The target is an N-acetyltransferase from *Ureibacillus thermophilus*, and the binder is a nanobody. The target face addressed here poses a mixed chemical problem. One helix presents acidic residues, Glu40 and Glu47, with Asp38 just before it. A second region sets the acidic Glu129 near the basic Lys91 and Arg157. Between them lies a more hydrophobic surface that includes Met48, Pro64, Ile79 and Phe81. A binder has to match charges of both signs while also covering greasy surface.

Every structure and every change in binding described here is computed; nothing has been measured in the lab. Residues are numbered sequentially along each chain, not by an antibody scheme.

Target sequence: MFLGCMTMNKEVIVKINRLMLESMTDDEIRTLIMNASDLELKNAYSEMLDSCMNDVVNRVWYSPWKVVLGSSKEQIGSIGFKGTPINRSVKIGYNIDSPYEGNGYATEDGKGLIEWAFAQQDVLFIEAETAADNAASMRILEKLEFKPNGTREEGLRFIKEKIK

Starting binder sequence: EVQLVESGGGLVQAGGSLGLSCSASGLTFSSRSMGWYRQAPGKQREFVARISTRGSTKYADTVKGRFTISRDNAKNTVYLQMNSLKPEDTAVYYCSSSGWLSNPYWGQGTLVTVSS

A model of the two together, with the target as the first chain:
Amino acid sequence: MFLGCMTMNKEVIVKINRLMLESMTDDEIRTLIMNASDLELKNAYSEMLDSCMNDVVNRVWYSPWKVVLGSSKEQIGSIGFKGTPINRSVKIGYNIDSPYEGNGYATEDGKGLIEWAFAQQDVLFIEAETAADNAASMRILEKLEFKPNGTREEGLRFIKEKIK
Amino acid sequence: EVQLVESGGGLVQAGGSLGLSCSASGLTFSSRSMGWYRQAPGKQREFVARISTRGSTKYADTVKGRFTISRDNAKNTVYLQMNSLKPEDTAVYYCSSSGWLSNPYWGQGTLVTVSS
């Protein structure tokens, strides 16, 4: 047993019904960076990787998570957090790839990530936001029982409180 | 509707300074990393500067020390202060907003011309 083995990235796996949510390793994020065709998306993934490497203890809050079909092990999307908890609140986001849209997967992976987040120490609220032109995202947040939060001039903001 | 609107472009002499701004609407500005990119005639669009939701910044090597990106979350605005401008800085400058794991948004651009 070597100290180098203890420096490997800690992965988190959450199993839900037909899906598995798996936090990405640094190498998986590097693959996202390499394959991104949009410059801003490439830099967004680079920002995520930098955060993971600079704050290893909290990497689960910075890294994308893969959304994987349990049956085929095929990745169908991404989900995760937009940073560490602040004021006992975390922000989430998600994306389901086009071929897999309309199957309820975003609602299922959302439920799983929400349950995992509320199980963590000091997480009492989960926030989400969506762009004004993203009706599909609004529908998912409704299904996940998020409630509107605050004024709408900067887009659509939503919040969910931990049950008791 | 999401809109990113750049302003502040124009003609400036080499060695001069120019401030760009980008106003965002239809999105939660404080929850998004913001960036500036540029495209000179006949060239590919290139990275200039980026600022995270927590204020951390990154710059292209060609602009470090001369350009400063900043944000004002209360005004939903990201800025690019450009000092010591060179003719090579002539380009259309684009504002960008990072989507979380998804589609980024882009402005229409503002032209900066630096004369010798």

In the starting model, the binder's Arg50 forms salt bridges with target Glu40 and Glu47, and its Arg32 pairs with target Glu129. Binder Trp100 and Leu101, in the third binding loop (CDR3), cover the hydrophobic patch, while Tyr37 and Pro104 lie against the start of the acidic helix. Each round below changes the parent sequence, meaning the best design so far.

### Round 1: S31D

S31D, in the first binding loop (CDR1), is predicted to bind more tightly than the parent sequence, and is carried forward. Ser31 makes a hydrogen bond to target Lys91. Asp31 instead forms salt bridges with both Lys91 and Arg157, and also touches Glu129. A negative charge facing two basic residues is the likely source of the gain. Nearby, binder Ser30 picks up a hydrogen bond to Arg157.

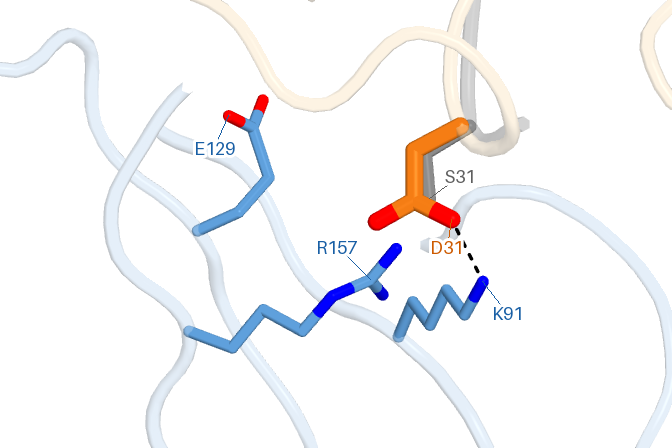
S31D beside target Lys91, Glu129 and Arg157, with the old side chain in gray, the new one in orange and the target in blue. The close-ups each come from a single predicted structure, whose polar contacts are dashed; the description keeps to bonds found in a majority of the models.

### Round 2: S97H

S97H, in CDR3, is predicted to be strongly deleterious, so the parent sequence stays as it was. Ser97 has only marginal contact with target Glu40, and the model does not place the histidine variant reliably. The contacts do not explain so large a loss.

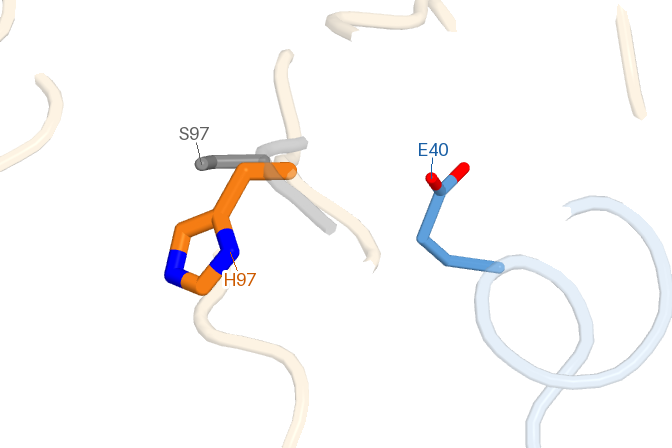
S97H near target Glu40, with the variant laid onto the earlier design's pose.

### Round 3: D31Y and S98R

The paired mutations D31Y (CDR1) and S98R (CDR3) come out far behind in the prediction, and the parent sequence is kept. Asp31 holds the salt bridges to target Lys91 and Arg157; Ser98 sits lightly against Glu40 and Ala44. Neither new side chain has a dependable position in the model. Tyrosine cannot replace the negative charge of Asp31, which may contribute, but the pair does not show which mutation does the harm.

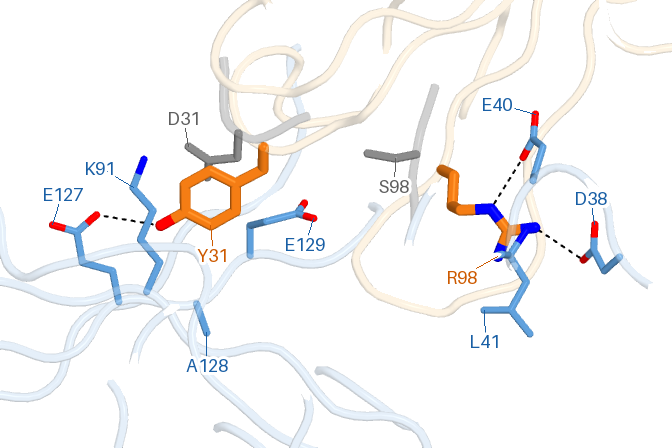
D31Y and S98R, with target Asp38, Glu40, Leu41, Lys91, Glu127, Ala128 and Glu129.

### Round 4: S33L

S33L, in CDR1, is predicted to destabilize the complex severely; the parent sequence is unchanged. Ser33 hydrogen-bonds to target Glu47. Leucine is larger and has no polar group with which to replace that bond, a plausible reason for the loss, although the variant's own contacts cannot be read with confidence.

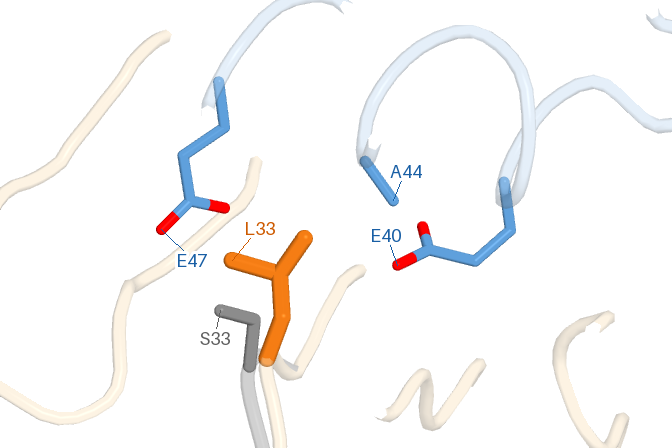
S33L near target Glu40, Ala44 and Glu47, with the variant laid onto the earlier design's pose.

### Round 5: D31Y and S96G

D31Y returns, now with S96G in CDR3, and the pair is inferior by a wide margin in the score. The parent sequence remains. Besides the salt bridges of Asp31, this round removes the side chain of Ser96, which hydrogen-bonds to target Glu40. Glycine has no side chain to make that bond. Both losses may matter, and the round cannot divide the blame.

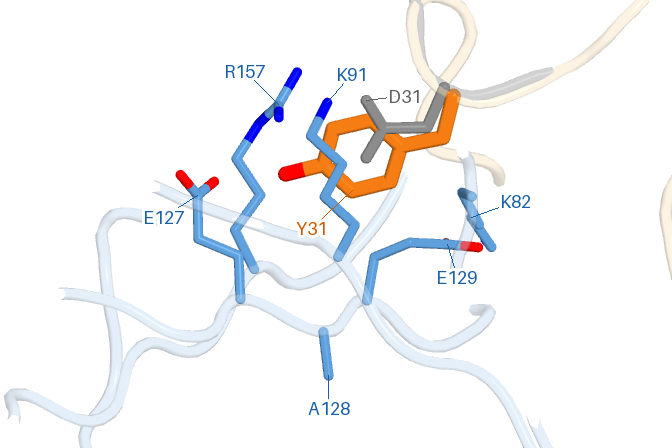
D31Y near target Lys82, Lys91, Glu127, Ala128, Glu129 and Arg157, with the variant laid onto the earlier design's pose.

### Round 6: R32S and P104E

Together, R32S (CDR1) and P104E (CDR3) are predicted to be strongly deleterious, and neither is kept. Arg32 forms a salt bridge with target Glu129, and Pro104 rests against Asp38 and Glu40. Glutamate at position 104 would bring a negative charge towards two acidic residues, a likely handicap. The separate effects remain unknown, since the model gives no trustworthy placement for either replacement.

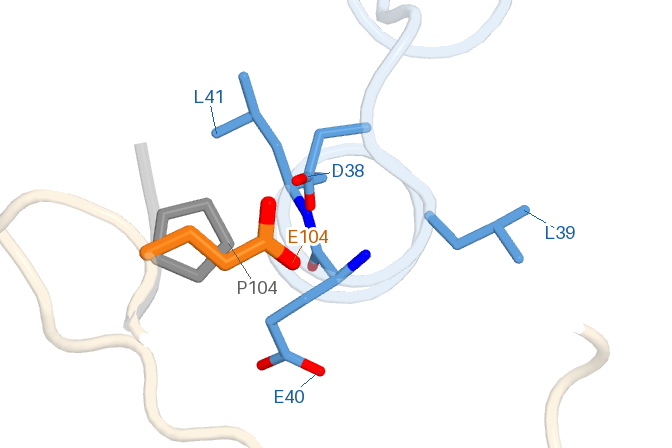
P104E near target Asp38, Leu39, Glu40 and Leu41, with the variant laid onto the earlier design's pose.

### Round 7: R32M and R50M

R32M (CDR1) and R50M (CDR2, the second binding loop) make a pair predicted to bind far more weakly, so the parent sequence stands. Arg50 bridges target Glu40 and Glu47 and lies against Asn43 and Ala44, while Arg32 pairs with Glu129. Methionine is uncharged, so the double mutation gives up two positive charges facing acidic residues. That probably hurts, but the share owed to each arginine is not resolved.

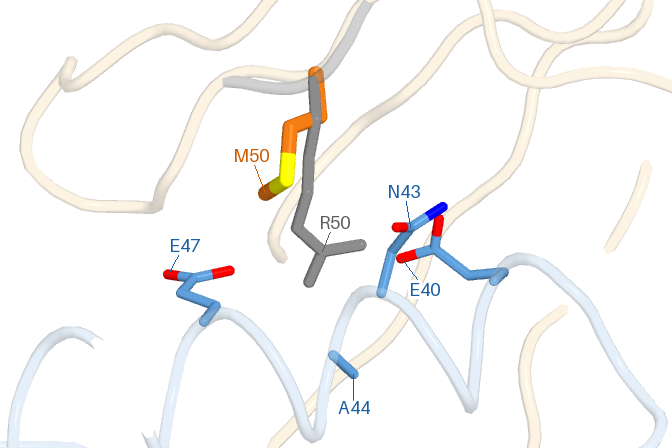
R50M near target Glu40, Asn43, Ala44 and Glu47, with the variant laid onto the earlier design's pose.

### Round 8: G26L and T28S

G26L and T28S, both in CDR1, are together predicted to be neutral, and the parent sequence is retained. Leu26 loses the backbone hydrogen bonds that Gly26 makes with target Ala132 and Glu154. Ser28 gains a hydrogen bond to Glu129, and binder Trp100 gains one to the backbone of Phe81. Against this, Asp31 loses its salt bridge with Arg157 and comes close to Glu129, which carries the same charge. Gains and losses may roughly cancel.

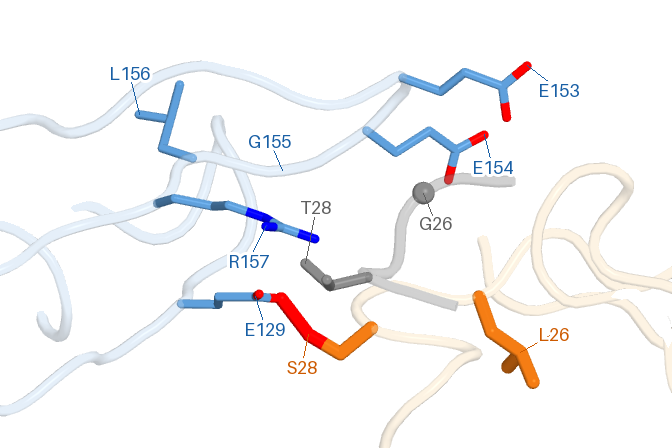
G26L and T28S near target Glu129, Glu153, Glu154, Gly155, Leu156 and Arg157.

### Round 9: P104A

P104A tests this CDR3 position alone and comes out far behind in the prediction; the parent sequence is not replaced. Pro104 lies against target Asp38 and Glu40. Alanine is smaller and lacks proline's restrained backbone, so the loop may hold its shape less well. The variant has no reliable modelled contacts to confirm this.

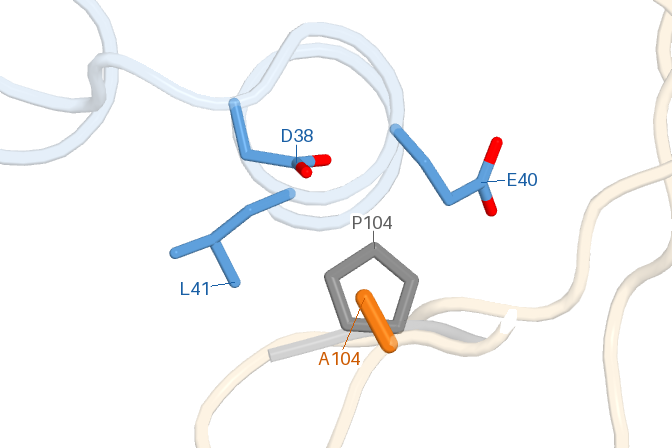
P104A near target Asp38, Glu40 and Leu41, with the variant laid onto the earlier design's pose.

### Round 10: G26K and S98Q

G26K (CDR1) with S98Q (CDR3) is predicted to be strongly deleterious, leaving the parent sequence in place. Gly26 contributes backbone hydrogen bonds to target Ala132 and Glu154, and Ser98 lightly meets Glu40 and Ala44. Losing the Gly26 bonds is an unlikely full explanation, because G26L also loses them in a pair predicted to be neutral. Which mutation is responsible stays open.

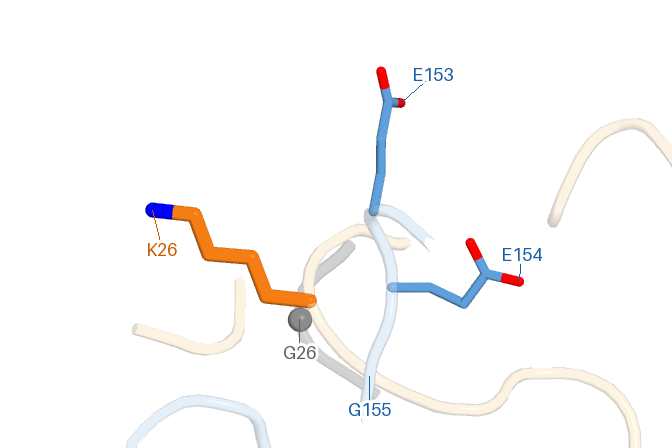
G26K near target Glu153, Glu154 and Gly155, with the variant laid onto the earlier design's pose.

### Round 11: S98E

S98E, tried alone, is predicted to destabilize the complex by a large margin, and the parent sequence holds. Ser98 is small and only lightly in contact with target Glu40 and Ala44. Glutamate is bulkier and adds a negative charge near Glu40; either property could be unwelcome, though the unreliable pose leaves the cause unsettled.

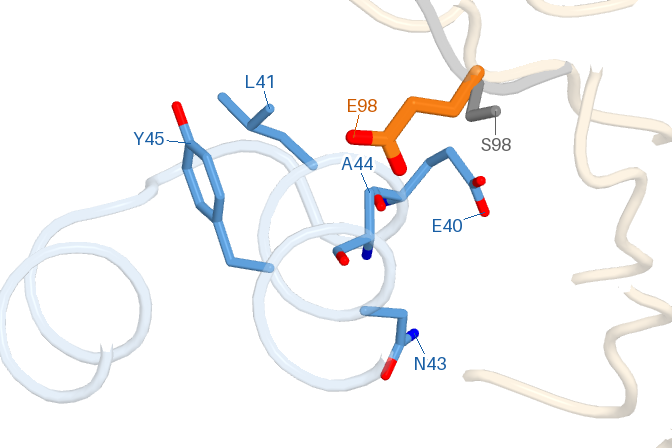
S98E near target Glu40, Leu41, Asn43, Ala44 and Tyr45, with the variant laid onto the earlier design's pose.

### Round 12: D31N

D31N, a close match in size, is nevertheless inferior by a wide margin in the score, and Asp31 is kept. Asn31 still touches target Lys91 and Glu129 and hydrogen-bonds to both, but the salt bridges to Lys91 and Arg157 are gone. Binder Arg32 also loses its salt bridge with Glu129. The missing negative charge is the simplest explanation. It does not account for the size of the drop, since the uncharged Ser31 of the starting design trails Asp31 by less.

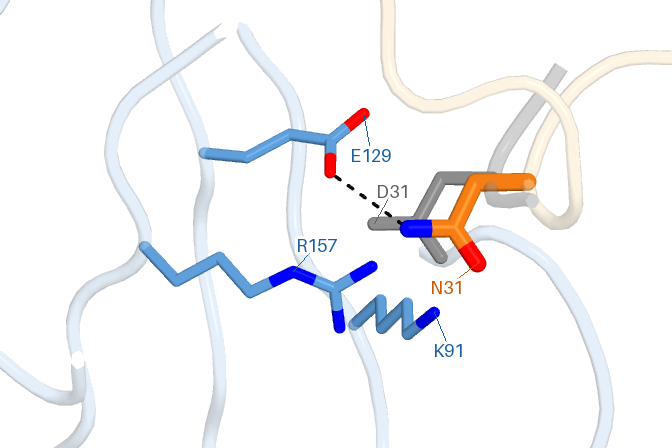
D31N near target Lys91, Glu129 and Arg157.

### Round 13: S33N and S98Y

S33N (CDR1) and S98Y (CDR3) are jointly predicted to bind far more weakly than the parent sequence, which carries on unchanged. Ser33 supplies the hydrogen bond to target Glu47. Asparagine is also polar, so lost polarity is not an obvious cause at that position. Both replacements are larger than serine, and crowding may play a part, but the two effects cannot be separated.

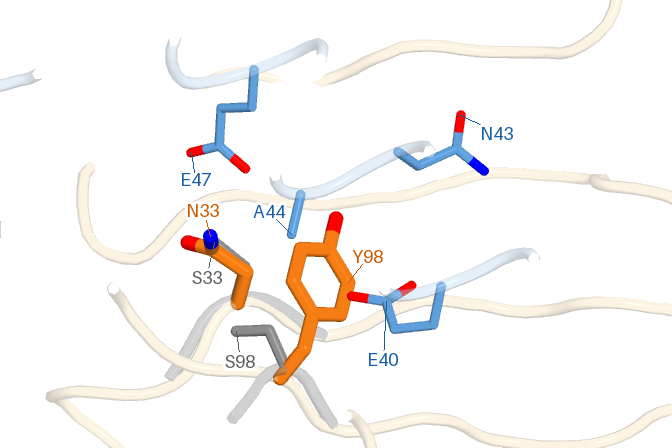
S33N and S98Y near target Glu40, Asn43, Ala44 and Glu47, with the variant laid onto the earlier design's pose.

### Round 14: P104H

P104H, another single mutation at this CDR3 position, is predicted to be strongly deleterious, and Pro104 remains. Histidine offers a ring and a polar group near target Asp38 and Glu40, but not proline's restrained backbone. As with P104A, that loss is a reasonable but unproven explanation.

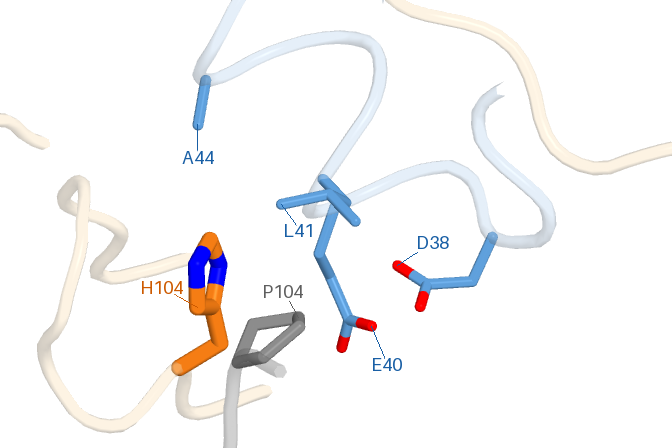
P104H near target Asp38, Glu40, Leu41 and Ala44.

### Round 15: R32Y

R32Y, in CDR1, is predicted to be neutral, so the parent sequence keeps its arginine. Tyr32 exchanges the salt bridge with target Glu129 for a hydrogen bond and direct contact with the same residue. Elsewhere, Trp100 gains contact with Pro64 and a hydrogen bond to the backbone of Phe81, while Asp31 loses its salt bridge with Arg157 and Ser96 its hydrogen bond to Glu40. Tyrosine's polar, aromatic side chain apparently offers an adequate substitute for the charge.

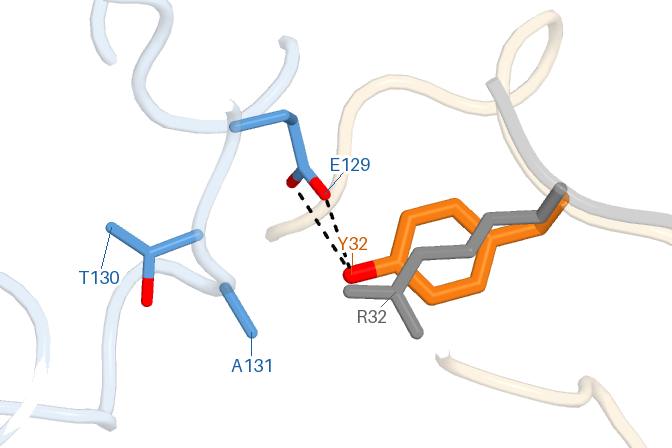
R32Y near target Glu129, Thr130 and Ala131.

### Round 16: F29H and S96R

F29H (CDR1) and S96R (CDR3) come out far behind in the prediction as a pair, and the parent sequence stays. Phe29 has no lasting contact with the target, whereas Ser96 hydrogen-bonds to Glu40. Arginine's positive charge might be expected to suit Glu40, so simple charge matching does not explain the result. Nor do the contacts reveal which mutation is at fault.

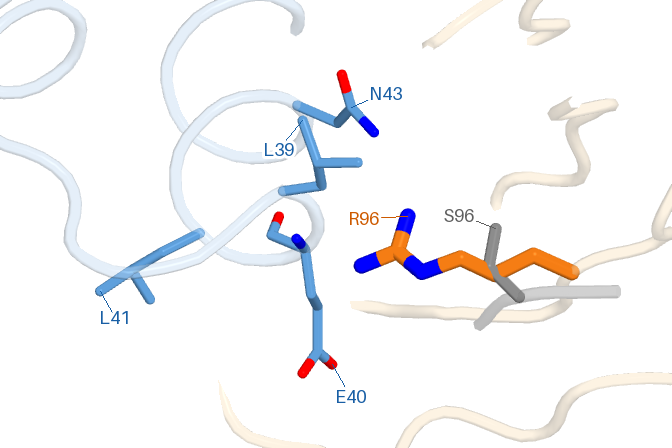
S96R near target Leu39, Glu40, Leu41 and Asn43.

### Round 17: R50Y and P104R

R50Y (CDR2) and P104R (CDR3) are predicted to destabilize the complex strongly, and both are dropped. Tyr50 cannot reproduce the salt bridges of Arg50 with target Glu40 and Glu47. The new arginine at 104 brings positive charge towards Asp38 and Glu40, but at the cost of the proline, whose loss is already heavily penalized in two single mutations. The harm from R50Y itself is therefore not isolated.

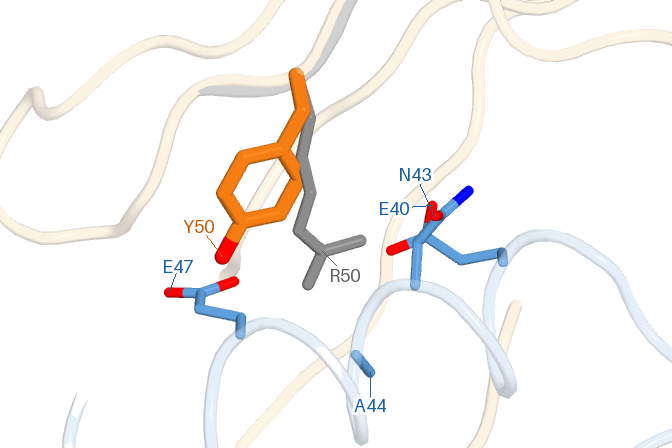
R50Y near target Glu40, Asn43, Ala44 and Glu47, with the variant laid onto the earlier design's pose.

### Round 18: S52N and R54G

S52N and R54G, both in CDR2, are together predicted to be beneficial, and the pair is carried forward. Ser52 has little contact with target Glu47; Asn52 hydrogen-bonds to it, joining Ser33 and Arg50 around the same acidic residue. Arg54 gives up its contact with Ile86, and Gly54 makes none in its place. The longer polar side chain at 52 may account for the gain, but no single mutation tests it.

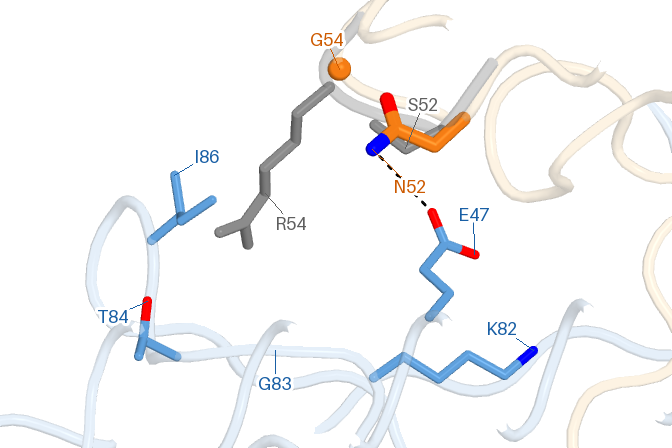
S52N and R54G near target Glu47, Lys82, Gly83, Thr84 and Ile86.

### The final design

The best design overall carries S31D, S52N and R54G. It is predicted to bind more tightly than the starting sequence, with moderate confidence in the modelled interface.

Final binder sequence: EVQLVESGGGLVQAGGSLGLSCSASGLTFSDRSMGWYRQAPGKQREFVARINTGGSTKYADTVKGRFTISRDNAKNTVYLQMNSLKPEDTAVYYCSSSGWLSNPYWGQGTLVTVSS

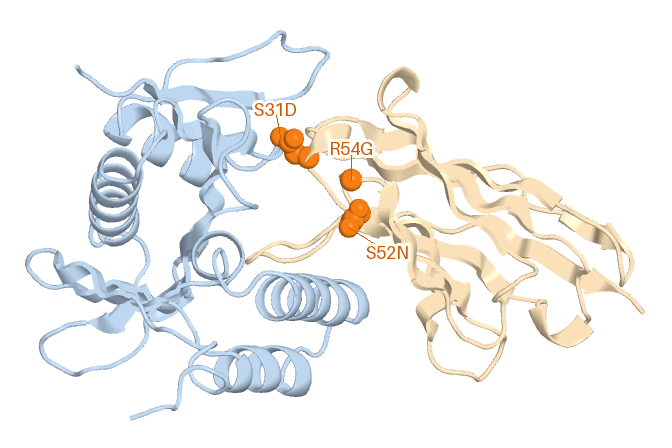
The whole final complex, with the target in pale blue, the binder in pale orange and the side chains that differ from the start as orange spheres.

### What this target wants from a binder

The predictions favor a negative charge at binder position 31, facing target Lys91 and Arg157. Aspartate is superior there to both serine and asparagine in single mutations. At position 32, facing Glu129, arginine and tyrosine score alike, so a side chain that can hydrogen-bond to Glu129 seems to matter more than a positive charge.

Around Glu47 and Glu40, the predictions favor keeping Ser33 small and polar and keeping Arg50 positively charged. The case for Arg50 is less certain, because both of its replacements are tested alongside other mutations. Asn52 is a promising addition, with its benefit still tied to R54G.

In CDR3, Pro104 is best left alone: alanine and histidine each fail on their own, as do glutamate and arginine in pairs. Position 98 appears to need a small residue, since glutamate fails alone and three other larger side chains fail in pairs. S97H is also heavily penalized, and both changes at Ser96 fail in company, so these serines are risky places to mutate. Trp100 and Leu101 cover the hydrophobic patch around Met48, Ile79 and Phe81. They are never varied, so their importance is inferred from contacts alone.

What to avoid, on these predictions, is removing the charge at 31, adding bulk at 98, or assuming that a positive charge near Glu40 will help wherever it is placed.